Biochemist: The target is a DUF1617 family protein, or possibly one domain of it, and the binder is a helical miniprotein of 71 residues.

Target: MIKLQNKELKDVAVFLKKLPLNGKKSVHRMRIVKVLEEQNKKLGEEELELLKEYVETNEKGEFVHESGNLKFKGDVKEFKKQQEDLYNEYFVLDDTNLESALKTLEEVVNDYNKELSEKDAEAHFTLVEAFENEGE

Starting binder: SAREAAREEIREMLNRPLVYFLLVKAYKEDNDKELLAIFKLFSGDDELLIELSPKEIVEEIKEVVREALAQ

Structure prediction before any mutation:
Amino acid sequence: MIKLQNKELKDVAVFLKKLPLNGKKSVHRMRIVKVLEEQNKKLGEEELELLKEYVETNEKGEFVHESGNLKFKGDVKEFKKQQEDLYNEYFVLDDTNLESALKTLEEVVNDYNKELSEKDAEAHFTLVEAFENEGE
Amino acid sequence: SAREAAREEIREMLNRPLVYFLLVKAYKEDNDKELLAIFKLFSGDDELLIELSPKEIVEEIKEVVREALAQ
Repeated sequence: MIKLQNKELKDVAVFLKKLPLNGKKSVHRMRIVKVLEEQNKKLGEEELELLKEYVETNEKGEFVHESGNLKFKGDVKEFKKQQEDLYNEYFVLDDTNLESALKTLEEVVNDYNKELSEKDAEAHFTLVEAFENEGE
Repeated sequence: SAREAAREEIREMLNRPLVYFLLVKAYKEDNDKELLAIFKLFSGDDELLIELSPKEIVEEIKEVVREALAQ
């Protein structure tokens, strides 16, 4: 099993999706991409519920504005702290159905030797570290 | 430039699923007030609000969201 911080999910999924793979490697890579995308969607839903706790809404469920800002009924600093905490939490990929896909991905990531943009280099390094720390 | 910095900040903001959802929704509704309010809440670059007018910020948000939807 490996773990990734929630803040890393989008960039990792984007990087993986770009990889020119075929056959079984492509299928396995896409299984992981789908899992990361679903978690990222859940993260957004959790974030929205958090925002709704702090921002005033009208009868139509629309956010209320005050002086060009969202009108907060709670503390903006506390919202941002909780949001940061949510993004720093780890998502664990420990599904037994993913074991073969994770093994394939480890090989692909560790064998990768092409030039990477700055953002893709960060995503690649994140994955290398996640596999190095596997089971810890 | 300030406009280029704003575009880069907005692209980074769109990587967050909540911000993506809120900006796309406001964009489709042609709700400039909401676009600006979301930017003010989630932007990490306070200098952009000093260097650019609200209208300029909204223009950049719309351009970046349009780019994202075309992909």

What is the site like?

Structural biologist: The target's helices present hydrophobic L48, L51, F79 and Y87 among polar E47, K80 and Q83, and a loop adds F63, H65, N69, L70 and F72. The structures are computed, and every effect reflects a model's assessment of the interface rather than a measurement.

Biochemist: Each candidate makes swaps in the best binder so far, the parent sequence. First is E34L + L41N. E34 lies against target H65 and hydrogen-bonds to it, while L41 touches target F72 and has a backbone hydrogen bond with target K80. Is the pair likely to make the binder stickier?

Structural biologist: No, it is predicted to be far less sticky, with no reliable placement on the target. Either the lost hydrogen-bonding group or the lost hydrophobic side chain could be responsible.

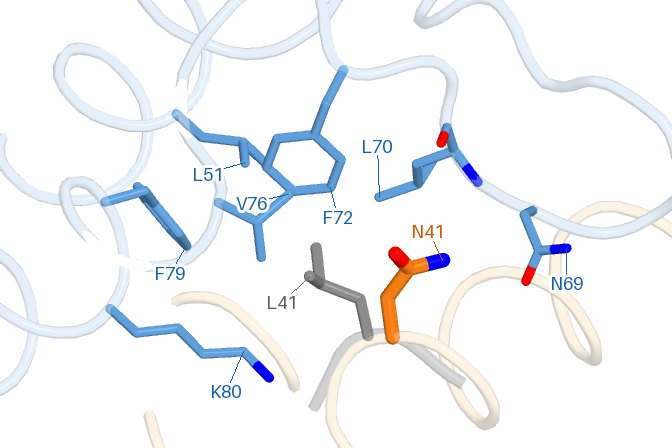
Binder L41->N is shown near target L70, F72 and F79, with the old side chain gray, the new one orange and target residues blue. Dashes in these pictures mark polar contacts in a single prediction; some don't hold up in repeat predictions, and the text doesn't count them.

Biochemist: Binder K33 only grazes target H65. How's binding affected by K33->I?

Structural biologist: It isn't, really, in the prediction. Isoleucine rests more fully against H65, apparently to little benefit, so the parent sequence stays.

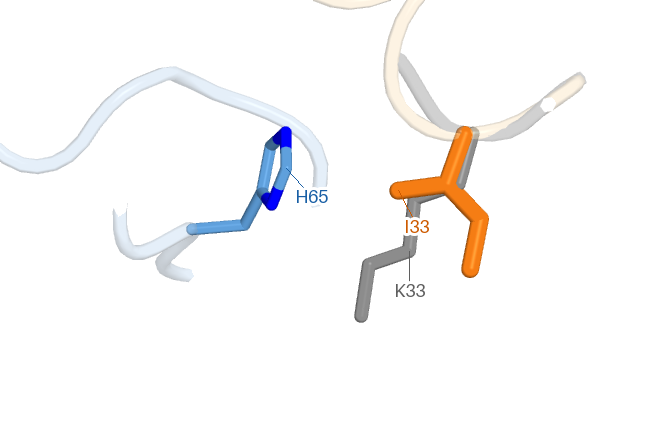
Binder K33->I is shown beside target H65.

Biochemist: Binder R16 forms a salt bridge with target E47, hydrogen-bonds to its Q83 and touches its Y87. Binder A37 sits against target N69 and L70. Estimate whether R16->K + A37->G improves, impairs or maintains binding.

Structural biologist: It greatly impairs predicted binding, leaving the docking uncertain. Lysine may miss arginine's contacts, or glycine may loosen helix 3; the effects can't be separated.

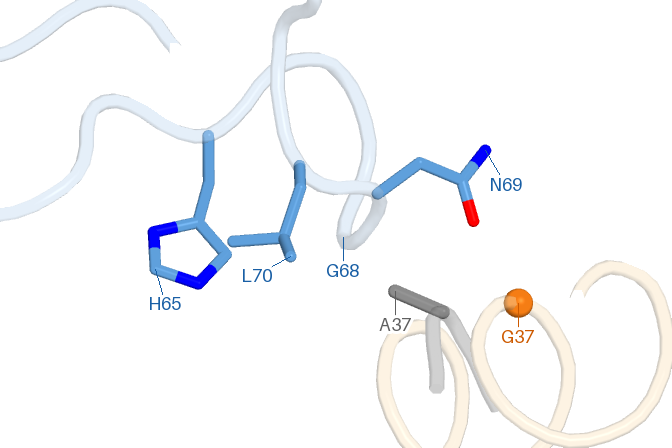
Binder A37->G is shown with target N69 and L70.

Biochemist: Binder P17, in helix 2, meets target N40 and G44, while K33 grazes target H65. Is P17->I + K33->I likely to be stickier?

Structural biologist: No, the model expects it to be much less sticky and finds no convincing arrangement. K33->I alone is neutral, so suspicion falls on losing proline, whose compact ring may suit the start of this helix.

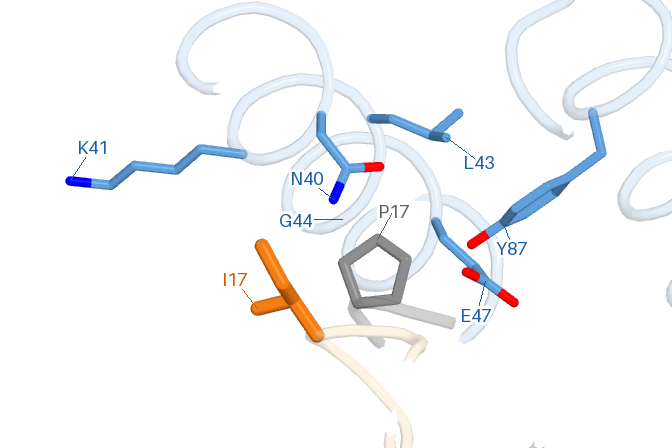
Binder P17->I is shown near target N40, L43 and G44.

Biochemist: How's binding affected by K33->Q + L41->K, at the positions facing target H65 and F72, respectively?

Structural biologist: Very negatively, by prediction, and no dependable complex emerges. A charge among the target's aromatic rings is a plausible cause, though this pair doesn't isolate it.

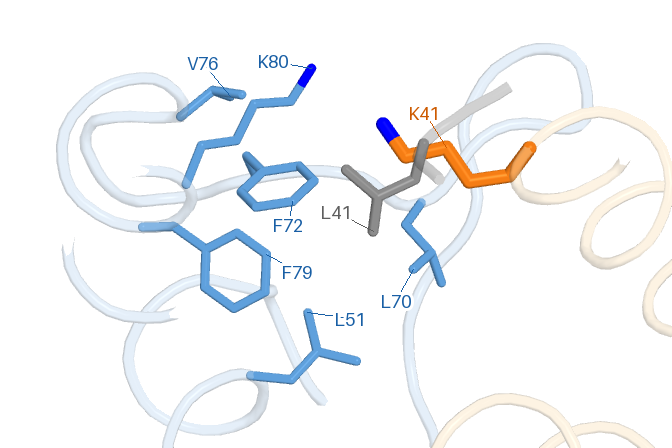
Binder L41->K is shown among target L70, F72 and F79.

Biochemist: Estimate the effect of E34->D, which shortens the acid that touches and hydrogen-bonds to target H65.

Structural biologist: It improves predicted binding and becomes the parent sequence. Aspartate keeps the hydrogen bond without lying against the histidine, and binder L22 gains contact with target F63. The shorter side chain may let the target loop settle closer.

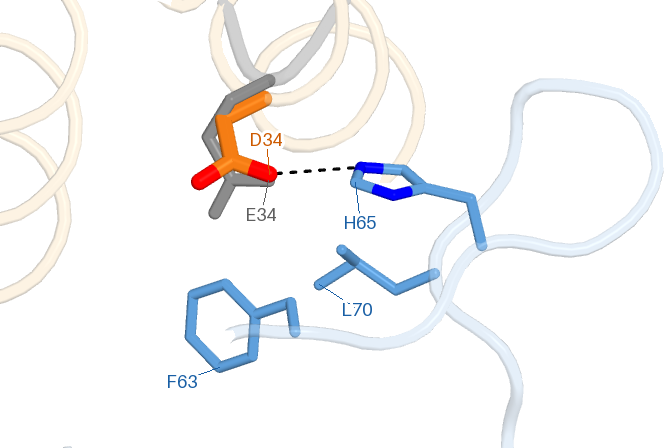
Binder E34->D is shown with target F63, H65 and L70.

Biochemist: Binder K33 now rests against target H65. Is K33->R likely to make it stickier?

Structural biologist: No, modelled binding is about unchanged. Arginine makes the same contact, suggesting either long side chain serves, while binder F42 loses touch with target Q83. Lysine stays.

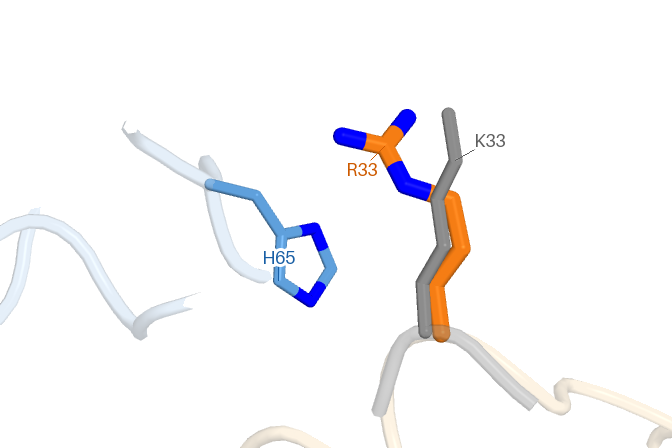
Binder K33->R is shown beside target H65.

Biochemist: Binder L41 now nestles against target F72 and F79, keeping its backbone bond with target K80. How's binding affected by L41->H alone?

Structural biologist: Very negatively, the model says, and it can't place the binder with confidence. This isolates position 41. Its aromatic neighbours probably need a hydrophobic partner, which also fits the asparagine and lysine candidates.

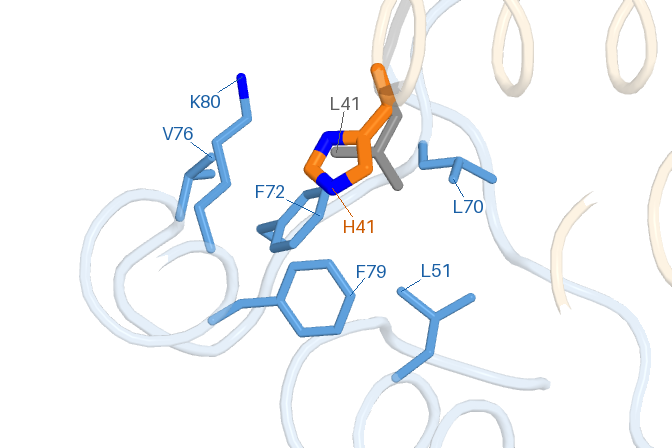
Binder L41->H is shown near target F72, F79 and K80.

Biochemist: Estimate the effect of D34->G + L41->H, changing both the hydrogen-bond partner of target H65 and that same leucine.

Structural biologist: Predicted binding is badly impaired, again without a trustworthy structure. L41->H does that alone, so we learn little about glycine.

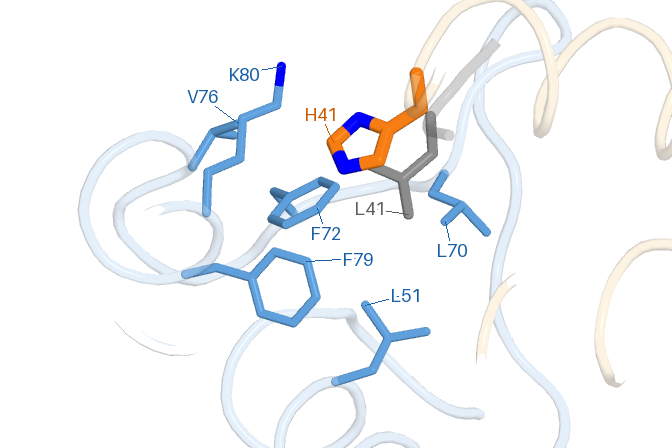
Binder L41->H is shown with target L51, F72 and F79.

Biochemist: Binder K40, in helix 3, just brushes target S67, G68 and N69. Is K40->N likely to add stickiness?

Structural biologist: No, it is expected to stay about the same, so the swap isn't kept. Asparagine hydrogen-bonds to target N69 and the backbone of G68, while binder F42 loses target Q83. The new bonds may merely replace bonds to water.

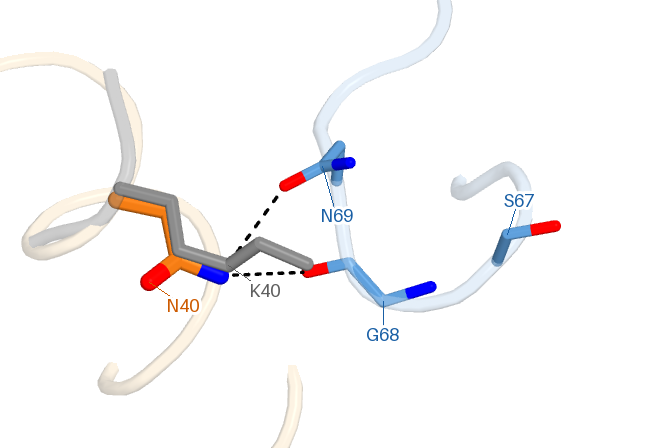
Binder K40->N is shown beside target S67, G68 and N69.

Biochemist: Binder L18, in helix 2, lies across target E47, L48 and L51, and K40 still brushes the target loop. How's binding affected by L18->H + K40->T?

Structural biologist: Very negatively in the prediction, which gives no credible docking. Position 40 tolerates asparagine, so I suspect the loss of leucine from a hydrophobic patch, though threonine could contribute.

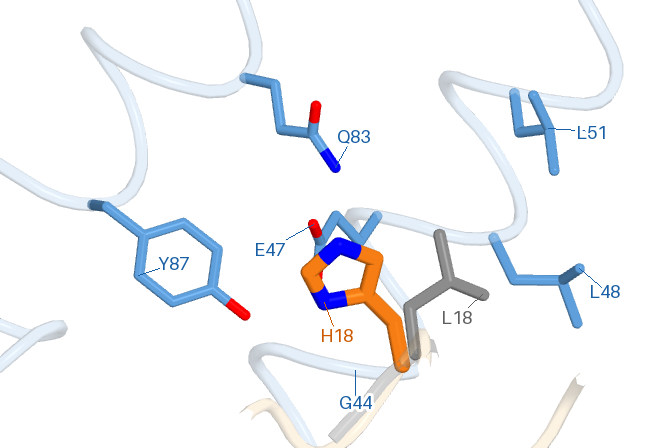
Binder L18->H is laid onto the parent sequence's pose near target E47, L48 and L51.

Biochemist: Binder R16, in a loop, has its salt bridge to target E47 and hydrogen bond to target Q83. Estimate the effect of R16->Q.

Structural biologist: It greatly improves predicted binding and is carried forward. Glutamine gives up the salt bridge, keeps the Q83 bond and leans on target Y87. Binder L18 gains a backbone hydrogen bond with target E47, and binder F21 reaches target L48, although F42 loses target Q83. Perhaps the smaller, neutral residue lets helix 2 seat better.

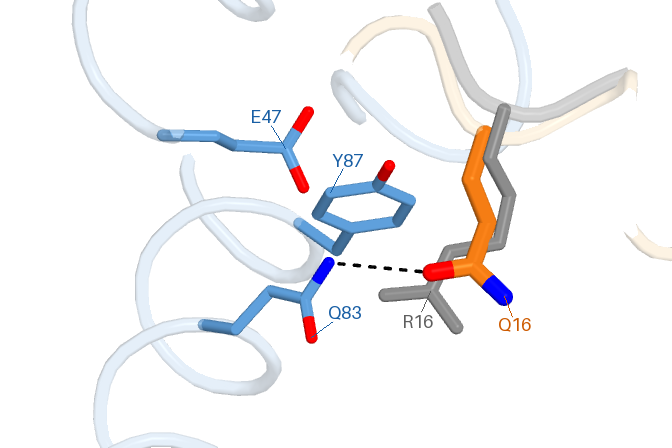
Binder R16->Q is shown with target E47, Q83 and Y87.

Biochemist: Binder F21 now touches target L48, while I61, in helix 5, has no consistent target contact. Is F21->I + I61->T likely to be stickier?

Structural biologist: Yes, it is predicted to be stickier, and both swaps enter the parent sequence. I21 meets target G44, binder L22 gains target L51, and T61 makes no lasting contact. Less bulk at 21 may bring the helices together, but neither swap can be credited alone.

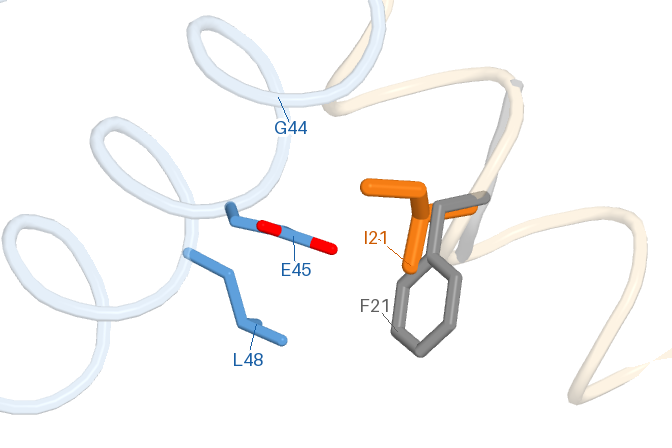
Binder F21->I is shown near target G44, E45 and L48.

Biochemist: Binder N15, in helix 1, skims target K10, D11 and K119. How's binding affected by N15->K?

Structural biologist: Hardly at all, as modelled, so asparagine stays. The lysine sits near the like charge of target K119, but flexibility and water may soften the repulsion.

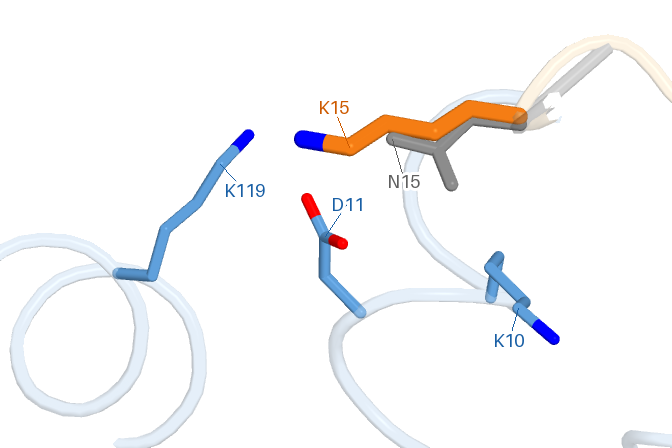
Binder N15->K is shown with target K10, D11 and K119.

Biochemist: Estimate the effect of L18->R, replacing the leucine that covers target E47, L48 and L51 and has a backbone bond with E47.

Structural biologist: It severely impairs computed binding. Arginine lies against target Q83 and Y87 instead, hydrogen-bonding to Q83. Binder Q16 loses both those partners, and binder E12 loses its salt bridge to target K119. New contacts from binder N15, P17 and Y20 to target lysines don't compensate. The leucine's patch seems to reject polar replacements.

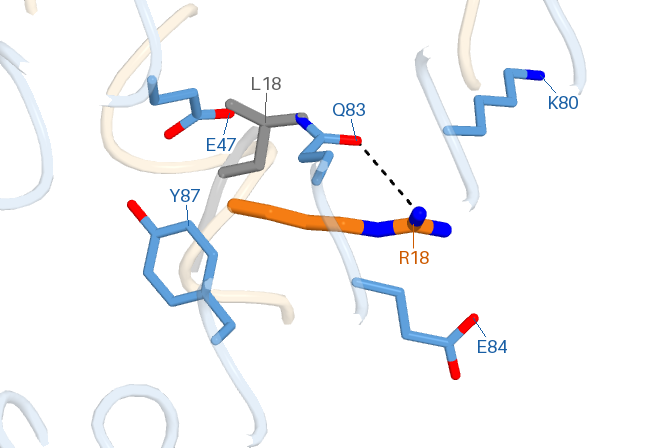
Binder L18->R is shown near target E47, Q83 and Y87, with the old binder laid onto the new pose.

Biochemist: Binder D34 and K40 now hydrogen-bond to target H65 and N69, respectively. Is D34->H + K40->Y likely to be stickier?

Structural biologist: No, it is predicted to be far less sticky, and the binder shifts. H34 has no stable partner, while Y40 hydrogen-bonds to target E47 and Q83 and touches its L51 and F79. Binder P17, L22 and K33 lose target Y87, F63 and H65, respectively. Tyrosine may favor a competing position just as the hold on the loop weakens.

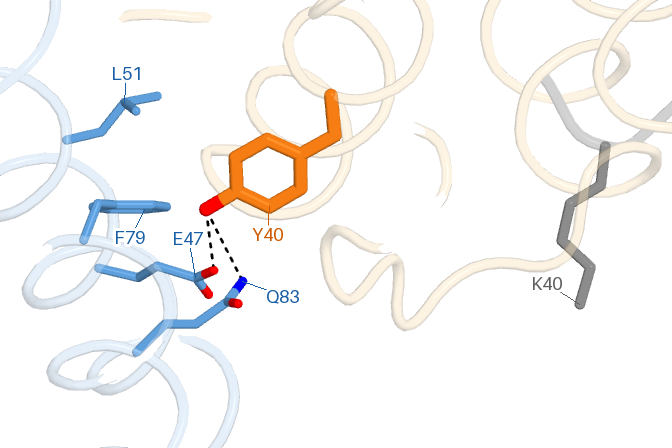
Binder K40->Y is shown near target E47, L51, F79 and Q83, with the old binder laid onto the new pose.

Biochemist: Binder I21 sits against target G44. How's binding affected by I21->M?

Structural biologist: It isn't, really, according to the model. Methionine spans target G44, E45 and L48, but binder L22 loses target L51, possibly an even trade. Isoleucine stays.

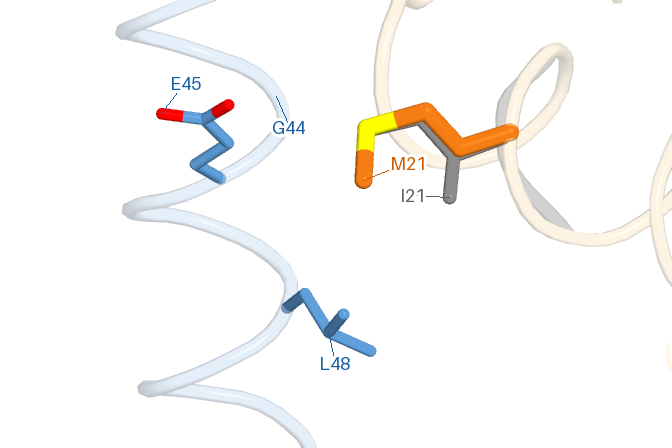
Binder I21->M is shown beside target G44, E45 and L48.

Biochemist: Which design comes out best overall?

Structural biologist: The one carrying R16->Q + F21->I + E34->D + I61->T. Its predicted binding is far better than the starting binder's, and its interface is modelled with confidence.

Final binder: SAREAAREEIREMLNQPLVYILLVKAYKEDNDKDLLAIFKLFSGDDELLIELSPKEIVEETKEVVREALAQ

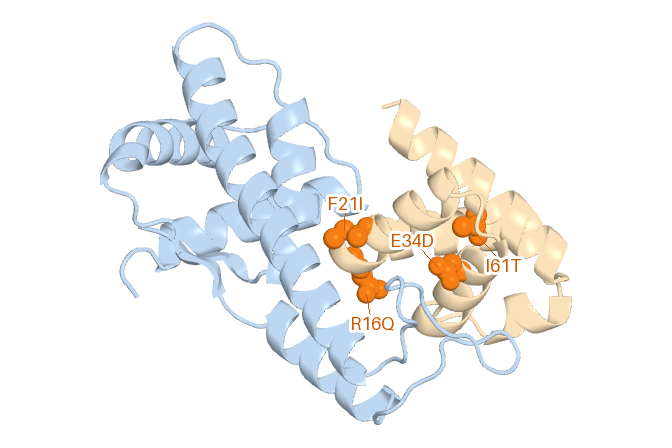
The final complex is shown with the target pale blue, the binder pale orange and the side chains that differ from the start as orange spheres.

Biochemist: So what does this target want from a binder?

Structural biologist: The predictions favor hydrophobic anchors: binder L18 on target L48 and L51, and binder L41 on target F72. Around them, binder L22 meets target L51 and F63, and F42 meets target F79. Compact P17 and A37 seem worth keeping, as does an aliphatic residue at 21, though that evidence comes mostly from paired swaps.

Among polar contacts, they favor glutamine at 16 for target Q83 and Y87, and a short acid at 34 for target H65. Binder E12 retains its salt bridge to target K119, though its worth is untested. Positions 15, 33 and 40 tolerate some change, but extra contacts there bring no predicted gain. Above all, the predictions argue against polar or charged residues at 18 and 41, and against gaining contacts at the cost of shifting the binder.